# Shaping a minibinder along a strand of RapZ

The starting design is a 71-residue minibinder that lays its first strand alongside a strand of its target, the RNase adapter RapZ from Neisseria. All structures and outcomes here are computed from a structural model and have not been verified by measurement.

Target sequence: MKIVLISGLSGSGKSVALKLLEDLGYYCVDNLPIKLLPDLVAYHAESSEVTQLGISIDIRSRIDIKEAQTQIQALREQGHEVEILFLEAEEGVLVRRFSETRRSHPLSGQTLTLLESLQQEKTWLFPLREAAYCIDTSKMNAQQLHHTVQQWLKHERQGLLVILESFVFKYGVPSNVDFLF

Starting binder sequence: EILLNVNIFLFSTSKKTVKRVKRILEAVLDFVKESGEKVKVYLNINGRTKKQRRVGRELKKKFEERLKEIQ

In silico complex, binder last:
Amino acid sequence: MKIVLISGLSGSGKSVALKLLEDLGYYCVDNLPIKLLPDLVAYHAESSEVTQLGISIDIRSRIDIKEAQTQIQALREQGHEVEILFLEAEEGVLVRRFSETRRSHPLSGQTLTLLESLQQEKTWLFPLREAAYCIDTSKMNAQQLHHTVQQWLKHERQGLLVILESFVFKYGVPSNVDFLF
Amino acid sequence: EILLNVNIFLFSTSKKTVKRVKRILEAVLDFVKESGEKVKVYLNINGRTKKQRRVGRELKKKFEERLKEIQ
């Protein structure tokens, strides 16, 4: 079974990636508790109707990062193809994206500012990032991210993949309000 | 102004793969040199393993040094 784990910093574009997986026919689960991952995989492997899983994992999933790493290794040993895509962006970009969409960070609240929440999220997710292919979305619009993820999904994982995109601006880099958190 | 996003994913660190990456980066530098407009280059070279990431960081650092010499 092919399993794609989508993780990353809040505001980095994870929803764009998960929506693409869904549009490509992946069975998608948002914010799956990591302890349920083996049961979900076993259930769908028995049915044969689902061959491709897209699963979001972030700080809202209440993930034990060590548990995630252990389960990923076990799934690979069982013969599953498991890959992790980690989406990130520069802190200034993330702050602007939250401001433009008026969304709250999952960790923001009584004790943490937005910036503190982003920094804590980055620290907490670091071990997962270290096992992942990373995409920096700082200079991408939603269409460019969609294309990059699509090409990454289709590639045979041999040698290298190069994605080169250009665009021209009259007055600087455009604001990308199409990114969803 | 031209914004150029270059995303490279390493699935191998073989000499052949590294040589191909170097050739692509030289082509990007040539484009920057020959362009009549200002070009901003955003380069990401990533991989899953520690070795792939180390190789990617070394290639990116060298490219950025070369880019500064041109601009």

Binder residues E1, L3, N5, N7, F9 and F11 form a ladder of backbone hydrogen bonds with target residues F169, F167, E165, I163, L161 and G159. The binder's first helix covers target L160 and V162, while its second strand and the following loop reach target K139, C134 and Y133. From the second helix, binder R53 forms a salt bridge with target E130.

Throughout, residues numbered up to 71 are the binder's, and higher numbers are the target's. Each round mutates the reference, meaning the best design so far.

## The paired strand and its flanks

Round 1 combines L3I, N7Q and T17S. In the first strand, L3 rests against target F167 and F169, and N7 pairs with the backbone of I163. T17, in the first helix, touches L160. The variant comes out far behind in the prediction, and the model cannot place it reliably. These conservative changes may together disturb the strand's fit, but there are no contacts to show how.

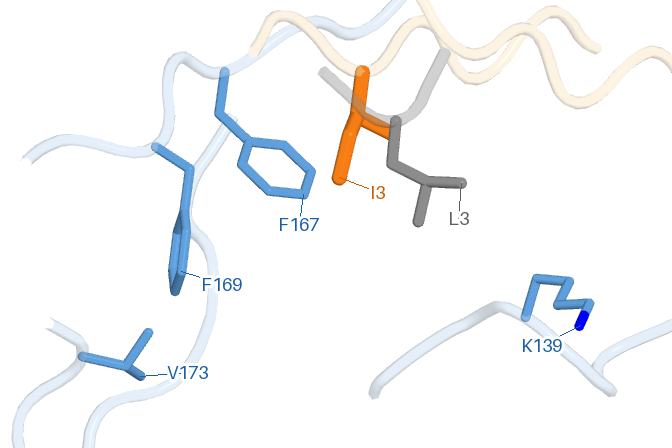
L3I near target F167 and F169, with the old side chain in gray, the new one in orange and target residues in blue. Here and below, any dashes link polar atoms that lie close in one sampled model; a bond that most other predictions lack is treated as absent in the text.

Round 2 makes V21A and N46S. V21 leans on target L160 from the first helix, while N46, in the second strand, lies against C134 and hydrogen-bonds to its backbone. The modelled interaction gets stronger, and both mutations enter the reference. A21 only grazes L160, and S46 keeps the bond to C134. Elsewhere, the backbone of L10 gains a hydrogen bond to Y133 and T17 reaches G159, although F11 leaves L161. Smaller side chains may let the binder settle more comfortably, but neither mutation can be credited alone.

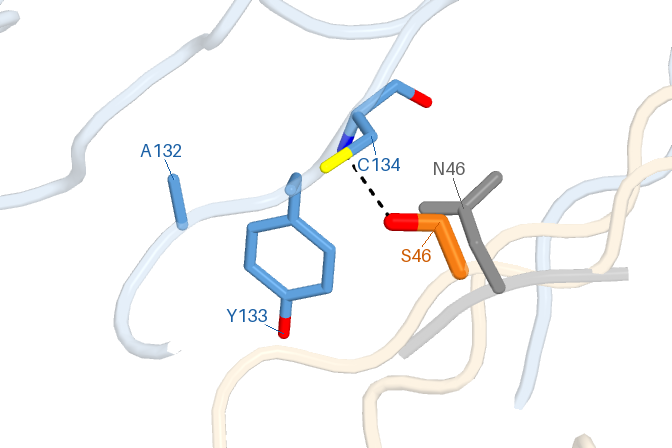
N46S beside target A132, Y133 and C134.

Round 3 introduces N5E, F9L and F11E. N5 bonds to the backbones of target K139 and E165. F9 sits in a largely hydrophobic pocket formed by Y133, I135, T148, W152 and L161, and F11, in the following loop, lies among Y133, H155 and residues R157 to L160. The modelled interaction gets much weaker, with no dependable bound arrangement. Replacing aromatic rings with a smaller side chain and a charged one probably sacrifices nonpolar burial, though N5E may contribute.

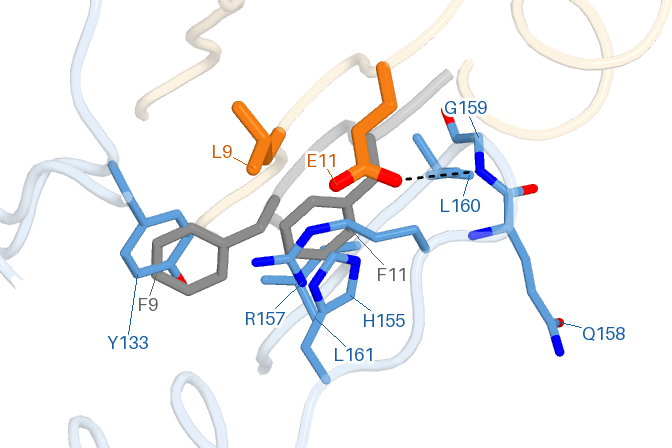
F11E and F9L with target Y133, H155, R157 and L161.

## The binder's loops and the surface around target Y133

Round 4 brings S12D, K51E and K61R. Loop residue S12 pairs with the backbone of target G159, whereas the lysines, both in the second helix, make no lasting target contact. This design comes out ahead in the prediction, and all three mutations are carried forward. D12 keeps the backbone pairing and also hydrogen-bonds to the G159 backbone through its side chain. F11 now reaches W152, while R48 loses its salt bridge with E83. Aspartate is a good acceptor for backbone amides and may secure the loop. E51 and R61 remain off the interface, but could help indirectly.

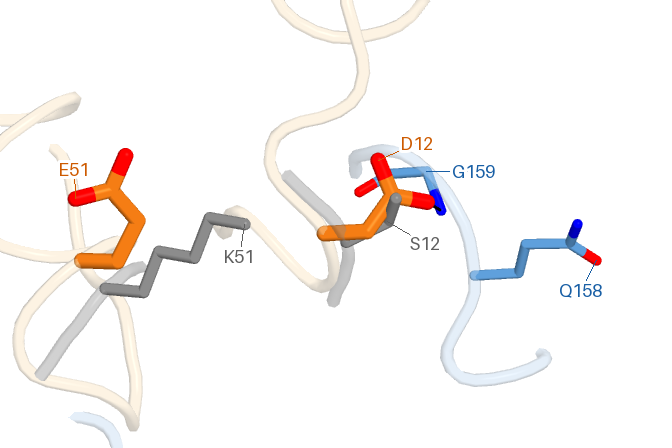
S12D and K51E, shown with target Q158 and G159.

Round 5 pairs F11L with R48V. The F11 ring spans target Y133, W152, H155 and the loop beyond, and R48 lies against Y133, close to the like charge of R76. The prediction puts the variant far behind. V48 escapes that charge and touches A131, A132 and Y133, but L11 no longer reaches W152, R157 or L160, and the L10 bond to Y133 disappears. Any relief from repulsion seems outweighed, perhaps because leucine cannot cover the surface that a flat ring does.

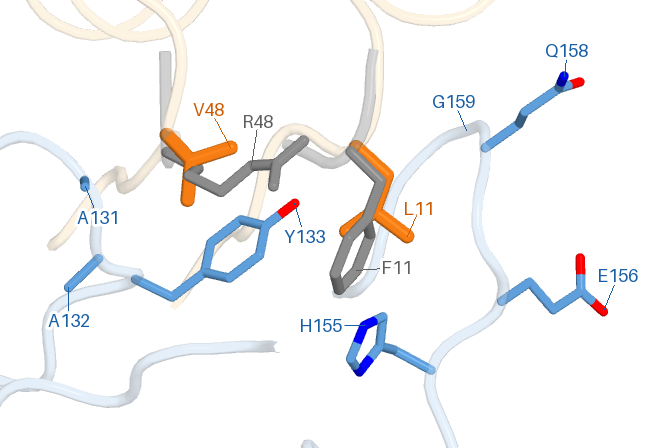
F11L and R48V among target A131, A132, Y133, H155 and Q158.

Round 6 tries F11Y and S46N, adding a hydroxyl to the ring beside target W152 and restoring asparagine where serine bonds to C134. The modelled interaction becomes much weaker. Y11 keeps most of its neighbors but trades W152 for L161. N46 still bonds to C134, yet L10 loses its bond to Y133. The hydroxyl may shift the ring, or asparagine may undo part of the gain from round 2.

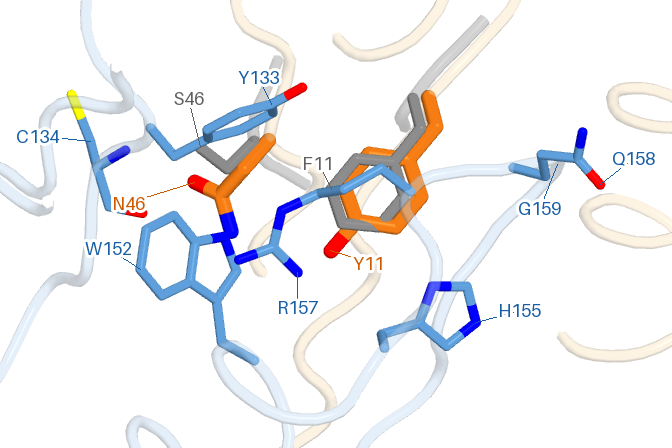
F11Y and S46N with target Y133, C134, W152 and H155.

Round 7 makes L3S, F9I and R48H, changing the leucine on target F167 and F169, the ring in the pocket, and the arginine beside Y133. The result falls far behind in the prediction. S3 loses F169 and I9 loses I135 and T148, while H48 gains a hydrogen bond to the A131 backbone. The L10 bond also goes. A new polar contact apparently cannot make up for reduced hydrophobic contact at both ends of the strand.

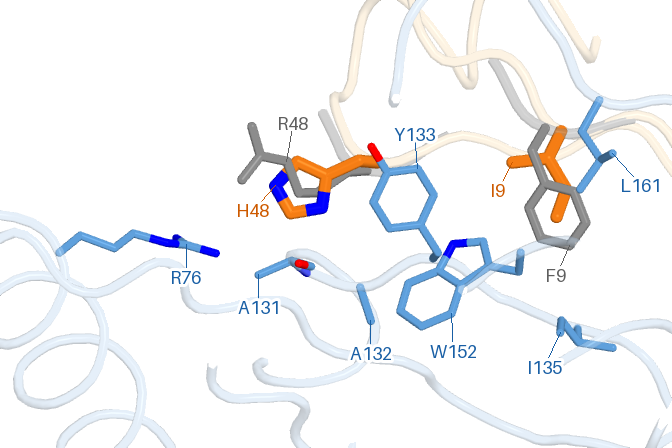
F9I and R48H near target A131, Y133, I135 and W152.

## Along the first strand

Round 8 introduces I2M and Q52Y. I2 brushes target S166 and F167, and Q52, in the second helix, only just reaches Y133. The modelled interaction gets weaker. M2 settles against S166, but Y52 finds no steady partner, and both F9 and L10 lose their contacts with Y133. Changes at the margin may thus unsettle the center of the interface.

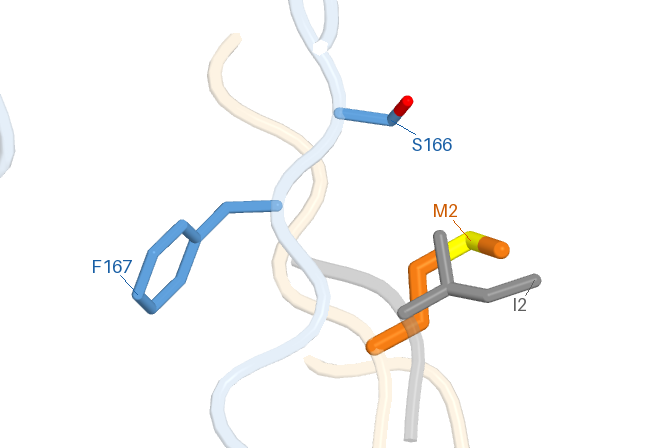
I2M beside target S166 and F167.

Round 9 combines I8R and K50N. I8 lies against target V162, while K50, in the second helix, has no persistent target contact. The variant finishes far behind in the prediction and has no reliable placement on the target. I8R is the likelier cause, since it puts a long, charged side chain against a nonpolar neighbor, but K50N is not tested separately.

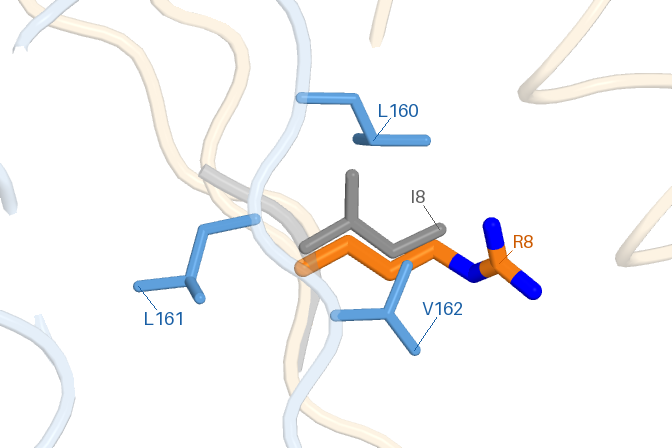
I8R with target L160, L161 and V162.

Round 10 makes L3E, N7Q and A21V. L3 covers target F167 and F169, N7 pairs with I163, and A21 grazes L160. The modelled interaction is much weaker. The backbone bonds survive and V21 still only skims L160, but E3 loses the side-chain contacts with both phenylalanines. A carboxylate probably suits this aromatic patch poorly, which suggests that strand pairing alone is not enough. N7Q, also present in round 1, may carry its own cost.

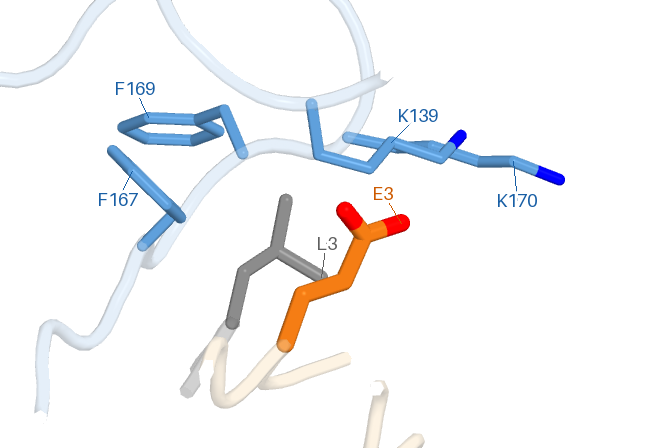
L3E near target F167, F169 and K170.

Round 11 applies L3A, F9G and F11W to the leucine beside target F169 and the two rings that meet Y133 and W152. In the prediction, this design comes out far behind. A3 loses F169, and G9 keeps only its backbone pairing with L161. Despite its size, W11 loses Y133, W152 and L160, and the backbone pairing of D12 with G159 breaks. Glycine offers nothing to fill the pocket and favors strands poorly, and a larger ring nearby appears unable to compensate.

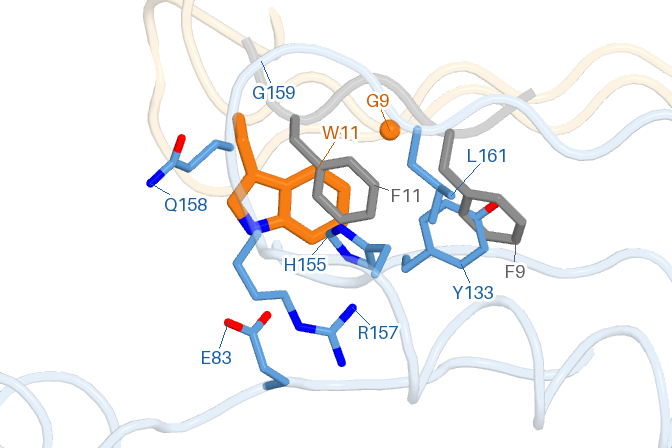
F11W and F9G among target Y133, H155, G159 and L161.

## The two strands and their adjoining loops

Round 12 pairs N5I with S46D. N5 belongs to the backbone ladder at target E165, and S46 bonds to the C134 backbone. The modelled interaction weakens greatly. I5 keeps its pairing and adds contacts with K139 and F167, but D46 loses the hydrogen bond. F9 and L10 also let go of Y133, and F11 of W152. Serine and asparagine can both donate a hydrogen bond whereas charged aspartate cannot, so position 46 may need a donor.

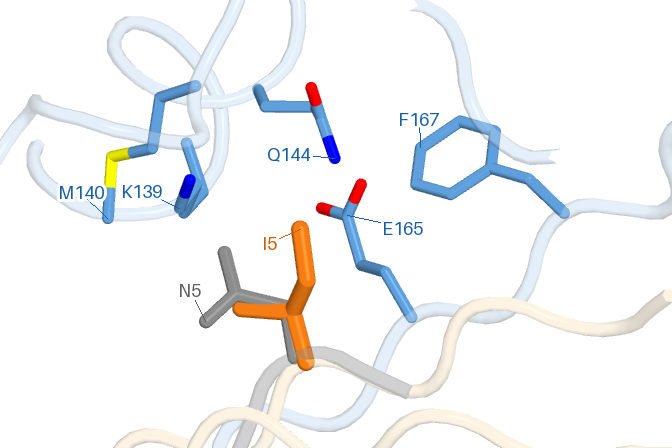
N5I beside target K139, E165 and F167.

Round 13 tries F9Y, R20M and N44T. F9 fills the pocket, R20 rests on target L160 from the first helix, and N44, in the second strand, lightly touches D136. The variant lands far behind in the prediction. M20 retains L160 and T44 remains marginal, but Y9 loses T148 and F11 loses W152. The pocket may have little room for a polar hydroxyl, although the other mutations could affect the binder's fold.

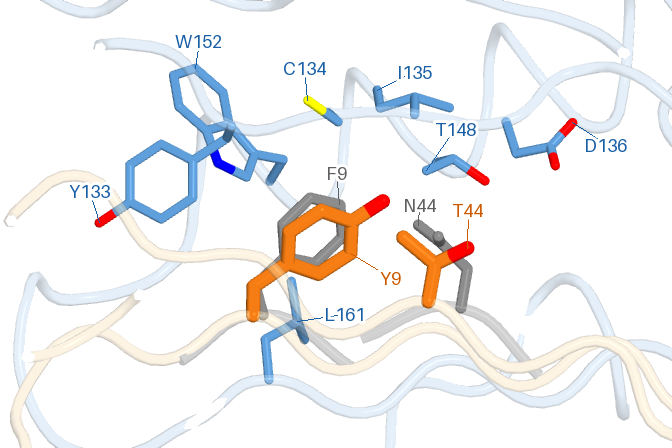
F9Y and N44T with target I135, D136, T148 and W152.

Round 14 combines L3I, F9L and R48E, at the F167 and F169 patch, in the pocket, and beside target Y133 and R76, respectively. The modelled interaction gets much weaker. I3 preserves the leucine's contacts, and E48 stays on Y133 without the like-charge pairing, though R53 now approaches the positive R129. L9 loses I135 and T148, just as isoleucine does in round 7. These aliphatic side chains seem too short to fill the pocket.

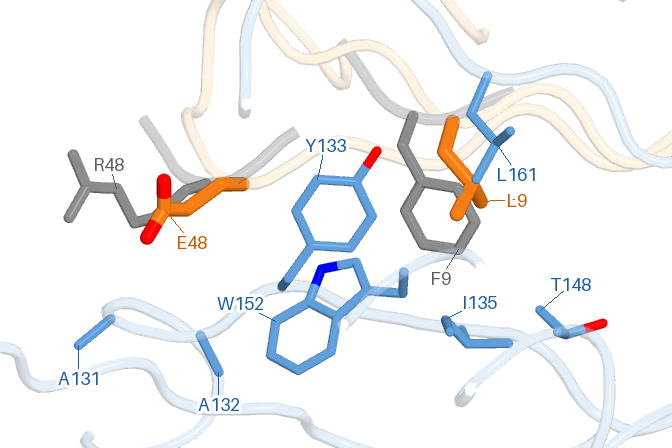
F9L and R48E near target Y133, I135, T148 and L161.

Round 15 makes D12G and T17V. D12 holds target G159 through backbone and side chain, and T17 touches G159 and L160. This variant comes out behind in the prediction. V17 keeps the threonine's contacts and R48 regains its salt bridge with E83, but G12 retains only the backbone pairing. Losing the side-chain bond and loosening the loop is a plausible explanation, consistent with round 4.

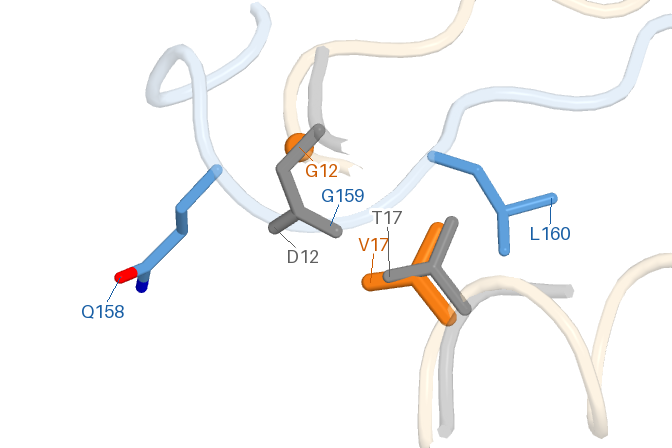
T17V and D12G beside target Q158, G159 and L160.

## The whole interface

The best design is the reference established in round 4, carrying S12D, V21A, N46S, K51E and K61R. It comes out far ahead of the start in the prediction, and its interface is modelled with confidence.

Final binder sequence: EILLNVNIFLFDTSKKTVKRAKRILEAVLDFVKESGEKVKVYLNISGRTKEQRRVGRELKRKFEERLKEIQ

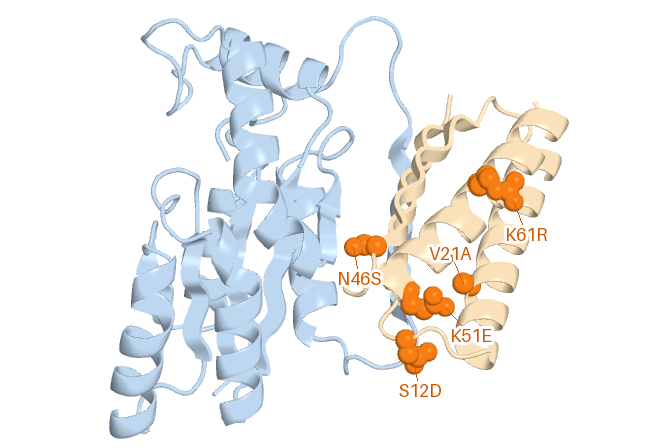
The final complex, with the target in pale blue, the binder in pale orange and side chains that differ from the start as orange spheres.

The predictions favor a binder that pairs its backbone with target residues G159 to F169 and supports that pairing with well-fitted hydrophobic side chains. These are leucine at position 3 against F167 and F169, isoleucine at 8 against V162, phenylalanine at 9 reaching I135 and T148, and phenylalanine at 11 beside Y133 and W152. Around them, the favored combination has aspartate at 12 for the G159 backbone, alanine at 21 and a small hydrogen-bond donor at 46 for C134, with the L10 backbone bonded to Y133.

Because the mutations come in groups, each preference is an inference. Taken together, the predictions argue against charges at the hydrophobic positions, against smaller, larger or more polar replacements for either phenylalanine, and against giving up central contacts to gain peripheral ones.